Client: The target is 50S ribosomal protein L15 from an Acidobacteriota bacterium: MPLHRRLPKRGFNNKFRIEYTEVNLDQLDKLSASEIGLKELVDSGLIHSEAERVKVLARGRLSTAKTIQAQAFSQSAVRKIEESGGKAIIVGKE

The starting nanobody, numbered sequentially, is: QVQLQESGGGLVQAGGSLRLSCAAAGRTDSIAYMGWFRQAPGKEREFVGTMYLRNGDTYYADSVKGRFIISRDNAKNTVYLQMNSLKPEDTAVYYCAAYVFDDYTGFLAPYWGQGTQVTVSS

The two are predicted to dock like this:
């Protein structure tokens, strides 16, 4: 079979890529808190420390309104958070 | 793809007020959030506040809540930071940020302005 040529092109250029810990809405839905920041994410075990950068992704849904603070959100996550009556709040760690 | 230009910084006495402006150019229709950060000498850049441009909702760091107000013009291409009751500890370079959906990564990522100096004297 000849076809390693069909593999994605490899790049060397990700030296400055920001690494995020991914958190999905179904994981957040399990939390009782209505206001979720880095402290709440650490206390729940979803992230290891408040030094982490967090991006919120759209798997699942929120059954209650939550105010969620993170460094990044997918567009779908913002929409679903709003549909449940909550707020997606961008906070920085730059 | 998005360029930000801050203005309005300067020297002000404690208790005074300043209004910063951030004008956005380029692909401004894709900006979802705009916000303000600041960096004092020798410190890490610190979050000040953000506005969700779709509905105007704002959120502020505890250190500025009640004193700073983010607003925007009707075109949504310019946001402002009204800074009231200024304290010497508010002295910093203030940066505007615009959060834009990144089609490659699927999440919102910031573009930064060059910063404007605010100095609050006692």
């Amino acid at each position: 079979m000849p076809l390693h040529r069909r593999l994605p092109k490899r790049g060397f250029n990700n030296k400055f890529r920001i690494e995020y810990t991914e958190v999905n809405l179904d994981q957040l839905d399990k939390l009782s808190a209505s206001e979720i920041g880095l402290k709440e994410l650490v206390d729940s075990g979803l992230i290891h420390s408040e030094a982490e950068r967090v991006k919120v992704l759209a798997r699942g849904r929120l059954s209650t309104a939550k105010t969620i603070q993170a460094q990044a959100f997918s567009q779908s996550a913002v929409r679903k958070i709003e549909e449940s009556g909550g707020k997606a709040i961008i906070v920085g760690k730059e | 793809q998005v360029q930000l230009q801050e203005s309005g910084g300067g020297l002000v006495q404690a208790g005074g007020s300043l209004r910063l402006s951030c004008a956005a150019a380029g692909r401004t229709d894709s900006i979802a959030y705009m916000g303000w950060f600041r960096q004092a000498p020798g410190k890490e850049r610190e979050f000040v506040g953000t506005m969700y441009l779709r509905n105007g909702d704002t959120y502020y760091a505890d250190s500025v809540k009640g004193r700073f107000i983010i607003s925007r013009d009707n075109a949504k291409n310019t946001v402002y930071l009204q800074m009231n009751s200024l304290k010497p500890e508010d002295t910093a370079v203030y940066y505007c940020a615009a959060y834009v959906f990144d089609d490659y990564t699927g999440f919102l990522a910031p573009y930064w302005g060059q910063g404007t100096q605010v100095t609050v004297s006692s």

Consultant: Every structure here, and every gain, loss or tie in binding, is computed rather than measured.

Client: Give me a call on Y52→F with Y99→F: keep, cut, or indifferent?

Consultant: Cut; predicted binding worsens. Y52 in CDR2 lies against target V78 and hydrogen-bonds to E82, while Y99 in CDR3 rests on target I90. The variant has no reliable pose. Both rings lose their hydroxyl, and the bond to E82 is a plausible casualty.

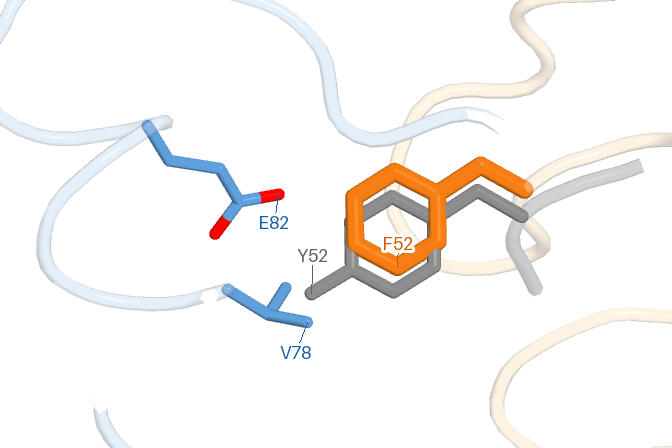
Y52→F near target V78 and E82, with the old side chain gray, the new one orange and target residues blue. In every panel, a dashed line is a polar contact in that particular model; only those that persist from model to model count as bonds in the text.

Client: Can R54→W with F101→I be regarded as beneficial?

Consultant: No, it is predicted to be very detrimental. R54 in CDR2 forms a salt bridge with target E82, and F101 in CDR3 leans on target Q75. Losing both a charge pair and a broad ring may explain why no convincing complex emerges.

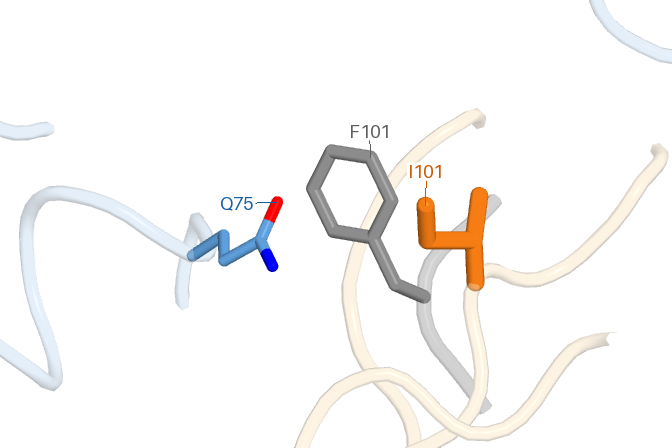
F101→I beside target Q75.

Client: After Y33→N and D57→V, does binding go down?

Consultant: Yes, it drops sharply in the prediction, leaving the pose uncertain. Y33 in CDR1 covers target A88 and I90 and hydrogen-bonds to the A88 backbone. D57 in CDR2 only grazes target K87, so I suspect the shorter asparagine more than the valine.

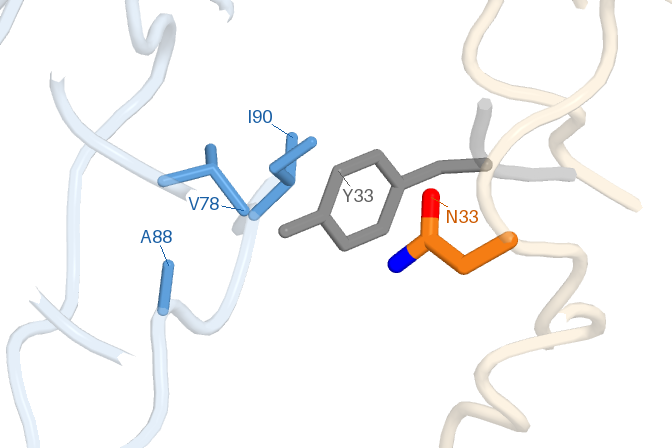
Y33→N with target V78, A88 and I90.

Client: Keep or cut R54→S with Y99→F?

Consultant: Cut; modelled binding is far worse, with no dependable pose. Phenylalanine could still cover target I90, but serine cannot replace the salt bridge to target E82, which seems the likelier problem.

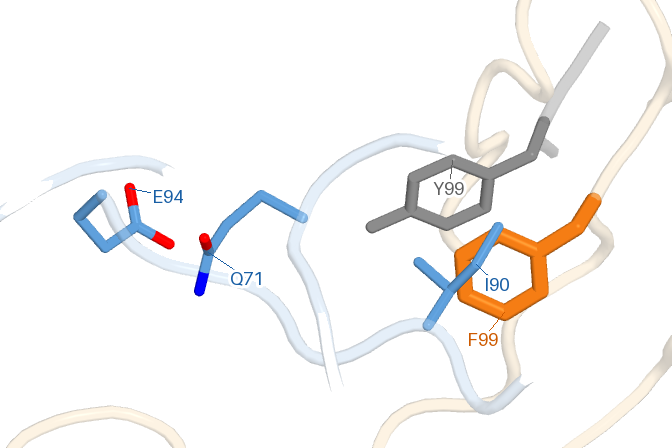
Y99→F with target Q71, I90 and E94.

Client: Is M34→V with T105→S beneficial?

Consultant: No, it is predicted to be inconsequential. Neither position, in CDR1 and CDR3 respectively, touches the target consistently before or after. Binder Y33 stops packing against target A88, at no evident cost. The starting nanobody remains the best design so far.

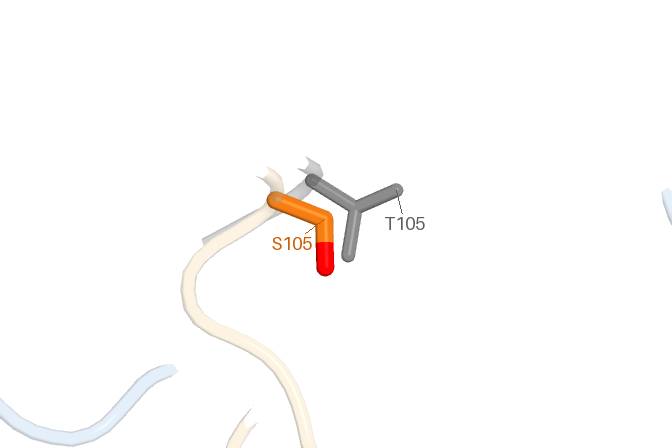
T105→S, with no target residue close enough to draw.

Client: Does binding fall with Y33→K and Y52→L?

Consultant: Yes, computed binding falls steeply, and the variant cannot be placed with confidence. Lysine probably covers target A88 and I90 less well than a ring, and leucine cannot hydrogen-bond to target E82. Either could be responsible.

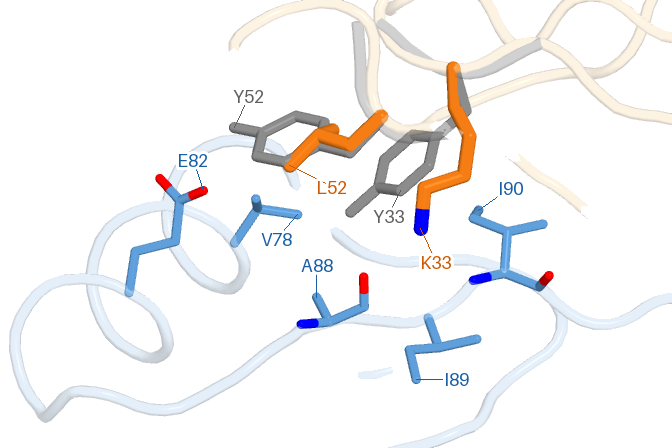
Y33→K and Y52→L laid onto the earlier pose, with target V78, E82, A88, I89 and I90.

Client: What is your call on Y99→E with F107→L?

Consultant: Cut; predicted binding worsens greatly. Y99 sits on target I90, and F107 in CDR3 lies against target K55. No clear pose survives, perhaps because glutamate brings a charge to a greasy contact.

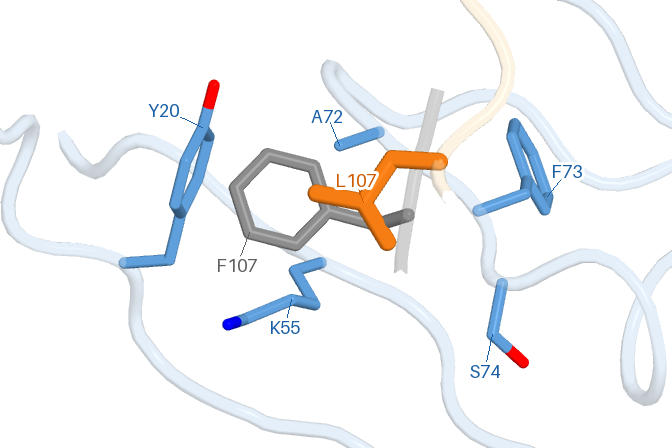
F107→L with target Y20, K55, A72, F73 and S74.

Client: Would Y99→S with F107→W help engage the target?

Consultant: No, the prediction is strongly unfavorable, and the pose is unresolved. Serine would leave target I90 less covered, while tryptophan may be too bulky beside target K55.

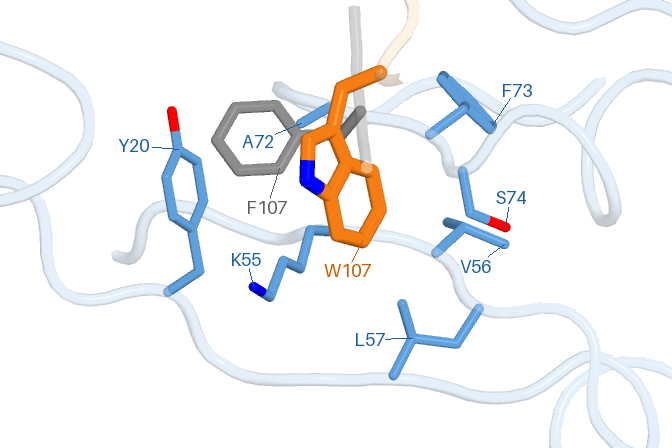
F107→W with target Y20, K55, V56, L57, A72, F73 and S74.

Client: Does binding go down after Y59→Q and F107→Y?

Consultant: Yes, it is expected to fall a long way. Y59 in CDR2 hydrogen-bonds to target Q69 and packs against Q69, I89 and V91. Glutamine can hydrogen-bond but lacks that flat surface, and the tyrosine adds a hydroxyl near target K55. Without a trustworthy pose, I cannot divide the blame.

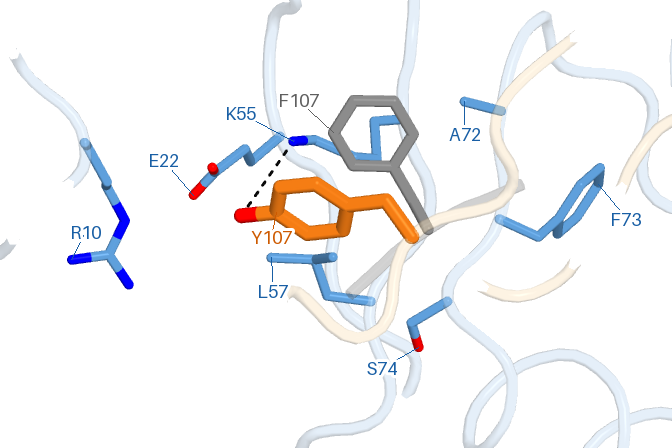
F107→Y with target R10, E22, K55, L57, A72, F73 and S74.

Client: Y52→R with Y111→W: keep, cut, or indifferent?

Consultant: Keep; predicted binding improves, making this the best design so far. R52 trades tyrosine's packing on target V78 and hydrogen bond to E82 for a salt bridge with E82. Framework F47 also gains contact with target G92. Position 111 in CDR3 has no lasting contact either way, so the extra positive charge at E82 is the likelier cause, though it is not tested alone.

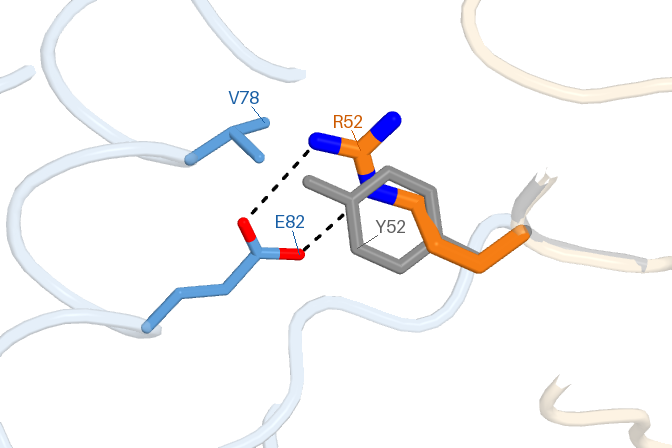
Y52→R near target V78 and E82, with the old binder laid onto the new pose.

Client: On that design, is N55→D with D57→S beneficial?

Consultant: No, it is modelled as highly detrimental, with no settled pose. Binder D57 now forms a salt bridge with target K87, which serine cannot keep. Binder N55 makes no stable contact, but an acid there might distract the nearby CDR2 arginines from target E82.

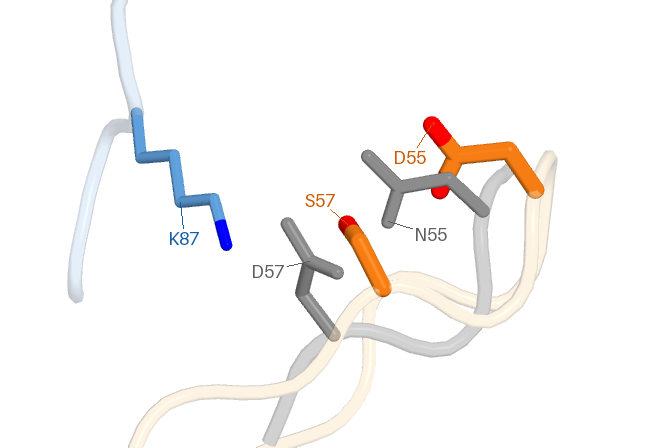
D57→S and N55→D near target K87.

Client: Does R52→S with F107→Y lower binding?

Consultant: Yes, predicted binding plunges and the pose becomes doubtful. Serine gives up the new salt bridge to target E82. F107 by now touches target K55, F73 and S74, where an added hydroxyl may also fit poorly.

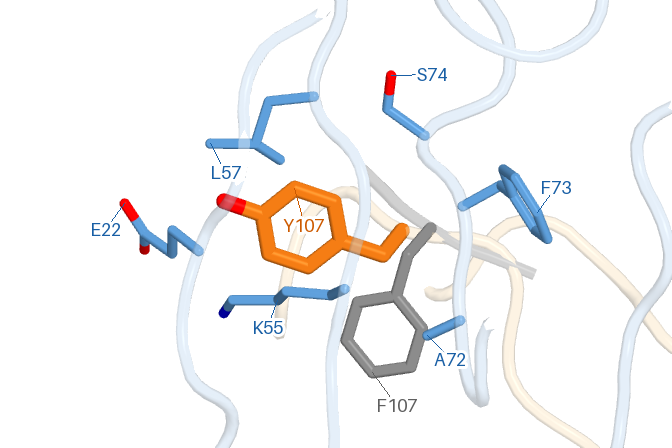
F107→Y with target E22, K55, L57, A72, F73 and S74.

Client: Your call on V100→T with F107→M?

Consultant: Keep; computed binding improves, and this becomes the best design so far. M107 retains target K55, F73 and S74 and adds L57 and A72, suggesting that a flexible, unbranched chain fits better than a ring. Position 100 in CDR3 has no steady contact before or after.

The pose also shifts. Framework F37 gains target V91, framework E44 forms a salt bridge with target K93, and Y99 hydrogen-bonds to the target's G92 backbone. Binder R45 loses target E94, F47 loses target G92, and T50 loses its bond to the target's I90 backbone. The gain may belong to this whole rearrangement.

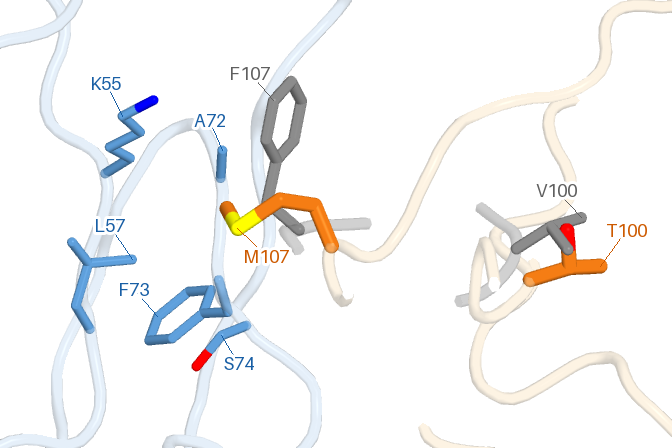
F107→M and V100→T with target K55, L57, A72, F73 and S74.

Client: Can F101→M with G106→S be called beneficial?

Consultant: No, it is predicted to do serious harm, and no credible pose remains. F101 packs against target Q75, while G106 in CDR3 bonds to Q75 backbone to backbone. Serine could in principle keep that bond, so the missing ring is my first suspect.

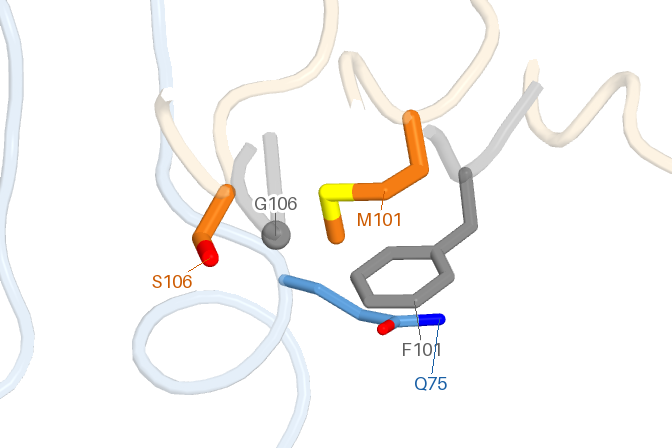
G106→S and F101→M beside target Q75.

Client: After R54→K and Y99→W, does binding go down?

Consultant: No, it stays about level in the prediction, so neither mutation is carried forward. K54 preserves the salt bridge to target E82. W99 still covers target I90 but loses the bond to the G92 backbone, while binder Y59 regains target V91. Positive charge at 54 and a large ring at 99 apparently suffice.

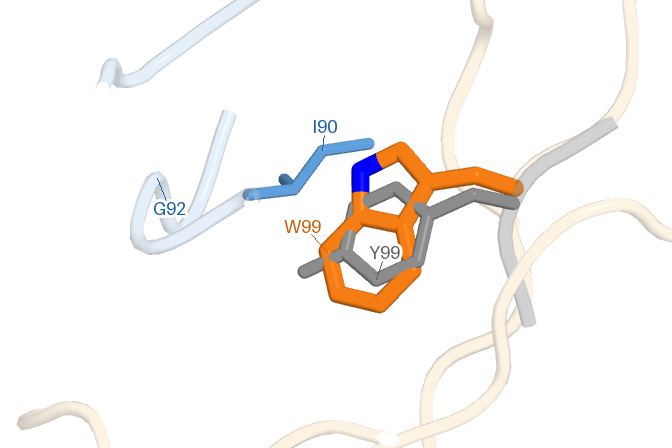
Y99→W with target I90 and G92.

Client: Keep or cut Y104→R with G106→H?

Consultant: Keep; modelled binding improves, giving a new best design so far. H106 makes the same backbone bond to target Q75 as glycine, so glycine is not essential there. Position 104 in CDR3 has no persistent contact in either form. The contacts do not explain this gain.

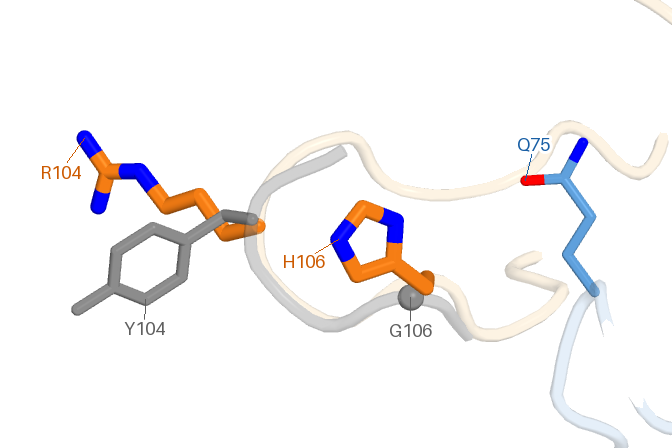
Y104→R and G106→H with target Q75.

Client: Is Y33→R with L108→R beneficial?

Consultant: No, it is expected to be severely detrimental. Y33 and CDR3's L108 both pack on target I90, and they bond to the target backbone at A88 and F73 respectively. Two charges around that hydrophobic side chain could explain why the pose is no longer reliable.

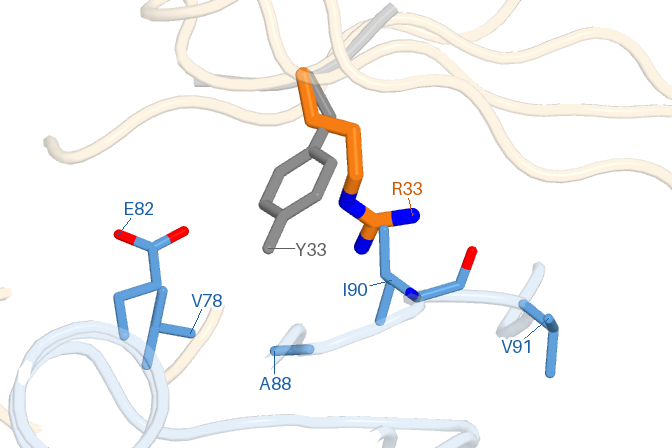
Y33→R laid onto the earlier pose, with target V78, E82, A88, I90 and V91.

Client: Does binding decline with Y33→L and L108→M?

Consultant: Yes, predicted binding declines heavily, again without a secure pose. Both replacements are hydrophobic, so greasiness alone seems insufficient around target I90. Leucine lacks the hydroxyl that can reach the target's A88 backbone, and methionine may pack differently.

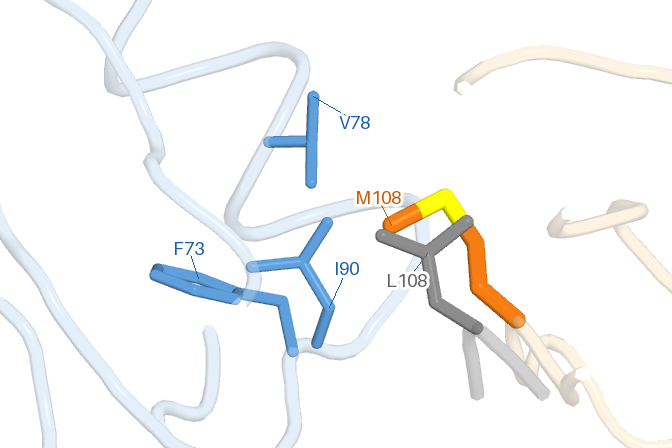
L108→M laid onto the earlier pose, with target F73, V78 and I90.

Client: And Y33→W with P110→G: keep, cut, or indifferent?

Consultant: Cut; computed binding is much worse, and the placement is uncertain. Tryptophan may not reproduce tyrosine's bond to target A88. P110 rests against target E94, and glycine would remove that contact and could loosen CDR3.

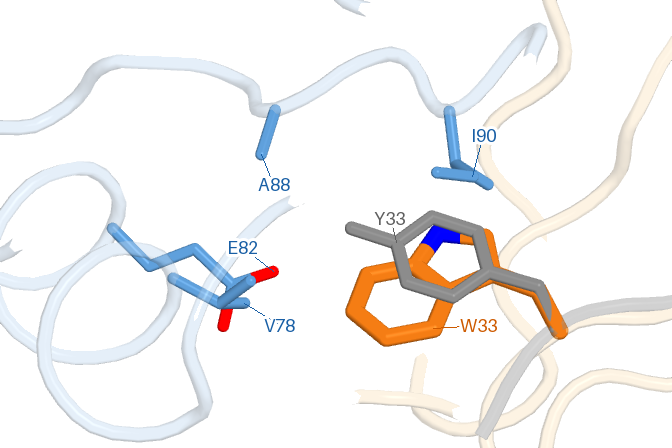
Y33→W laid onto the earlier pose, with target V78, E82, A88 and I90.

Client: Which design is best overall?

Consultant: The one carrying Y52→R, V100→T, Y104→R, G106→H, F107→M and Y111→W. It is predicted to bind far better than the start, with a confidently modelled interface: QVQLQESGGGLVQAGGSLRLSCAAAGRTDSIAYMGWFRQAPGKEREFVGTMRLRNGDTYYADSVKGRFIISRDNAKNTVYLQMNSLKPEDTAVYYCAAYTFDDRTHMLAPWWGQGTQVTVSS

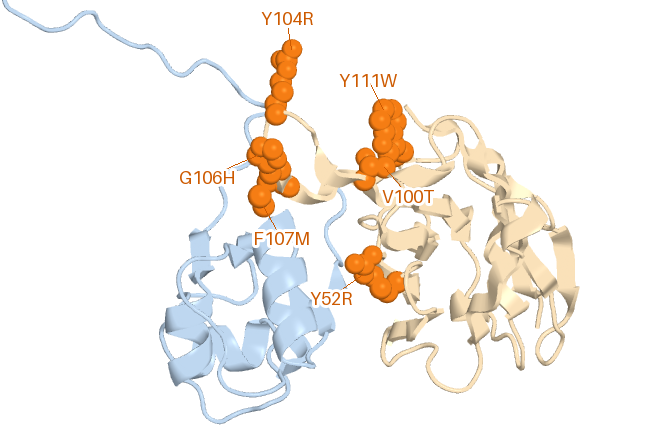
The final complex, with the target pale blue, the binder pale orange and side chains that differ from the start as orange spheres.

Client: What does this target want from a binder?

Consultant: The predictions favor positive side chains at 52 and 54 facing the target's helical E82, and hydrophobic cover for its strand residue I90 from Y33, L108 and a large ring at 99. They favor methionine at 107 against target K55, L57 and A72 to S74, phenylalanine at 101 against target Q75 and V78, and tyrosine at 59 against target Q69 and I89. The backbones of binder 106 and 108 bond to target Q75 and F73. Framework F37, F47, E44 and W112, along with P110, hold the target's tail from V91 to E94.

They disfavor replacing Y33, removing the charges facing target E82 or K87, and putting charged or tiny side chains against target I90. Since every variant pairs two mutations, these preferences for individual positions remain inferences.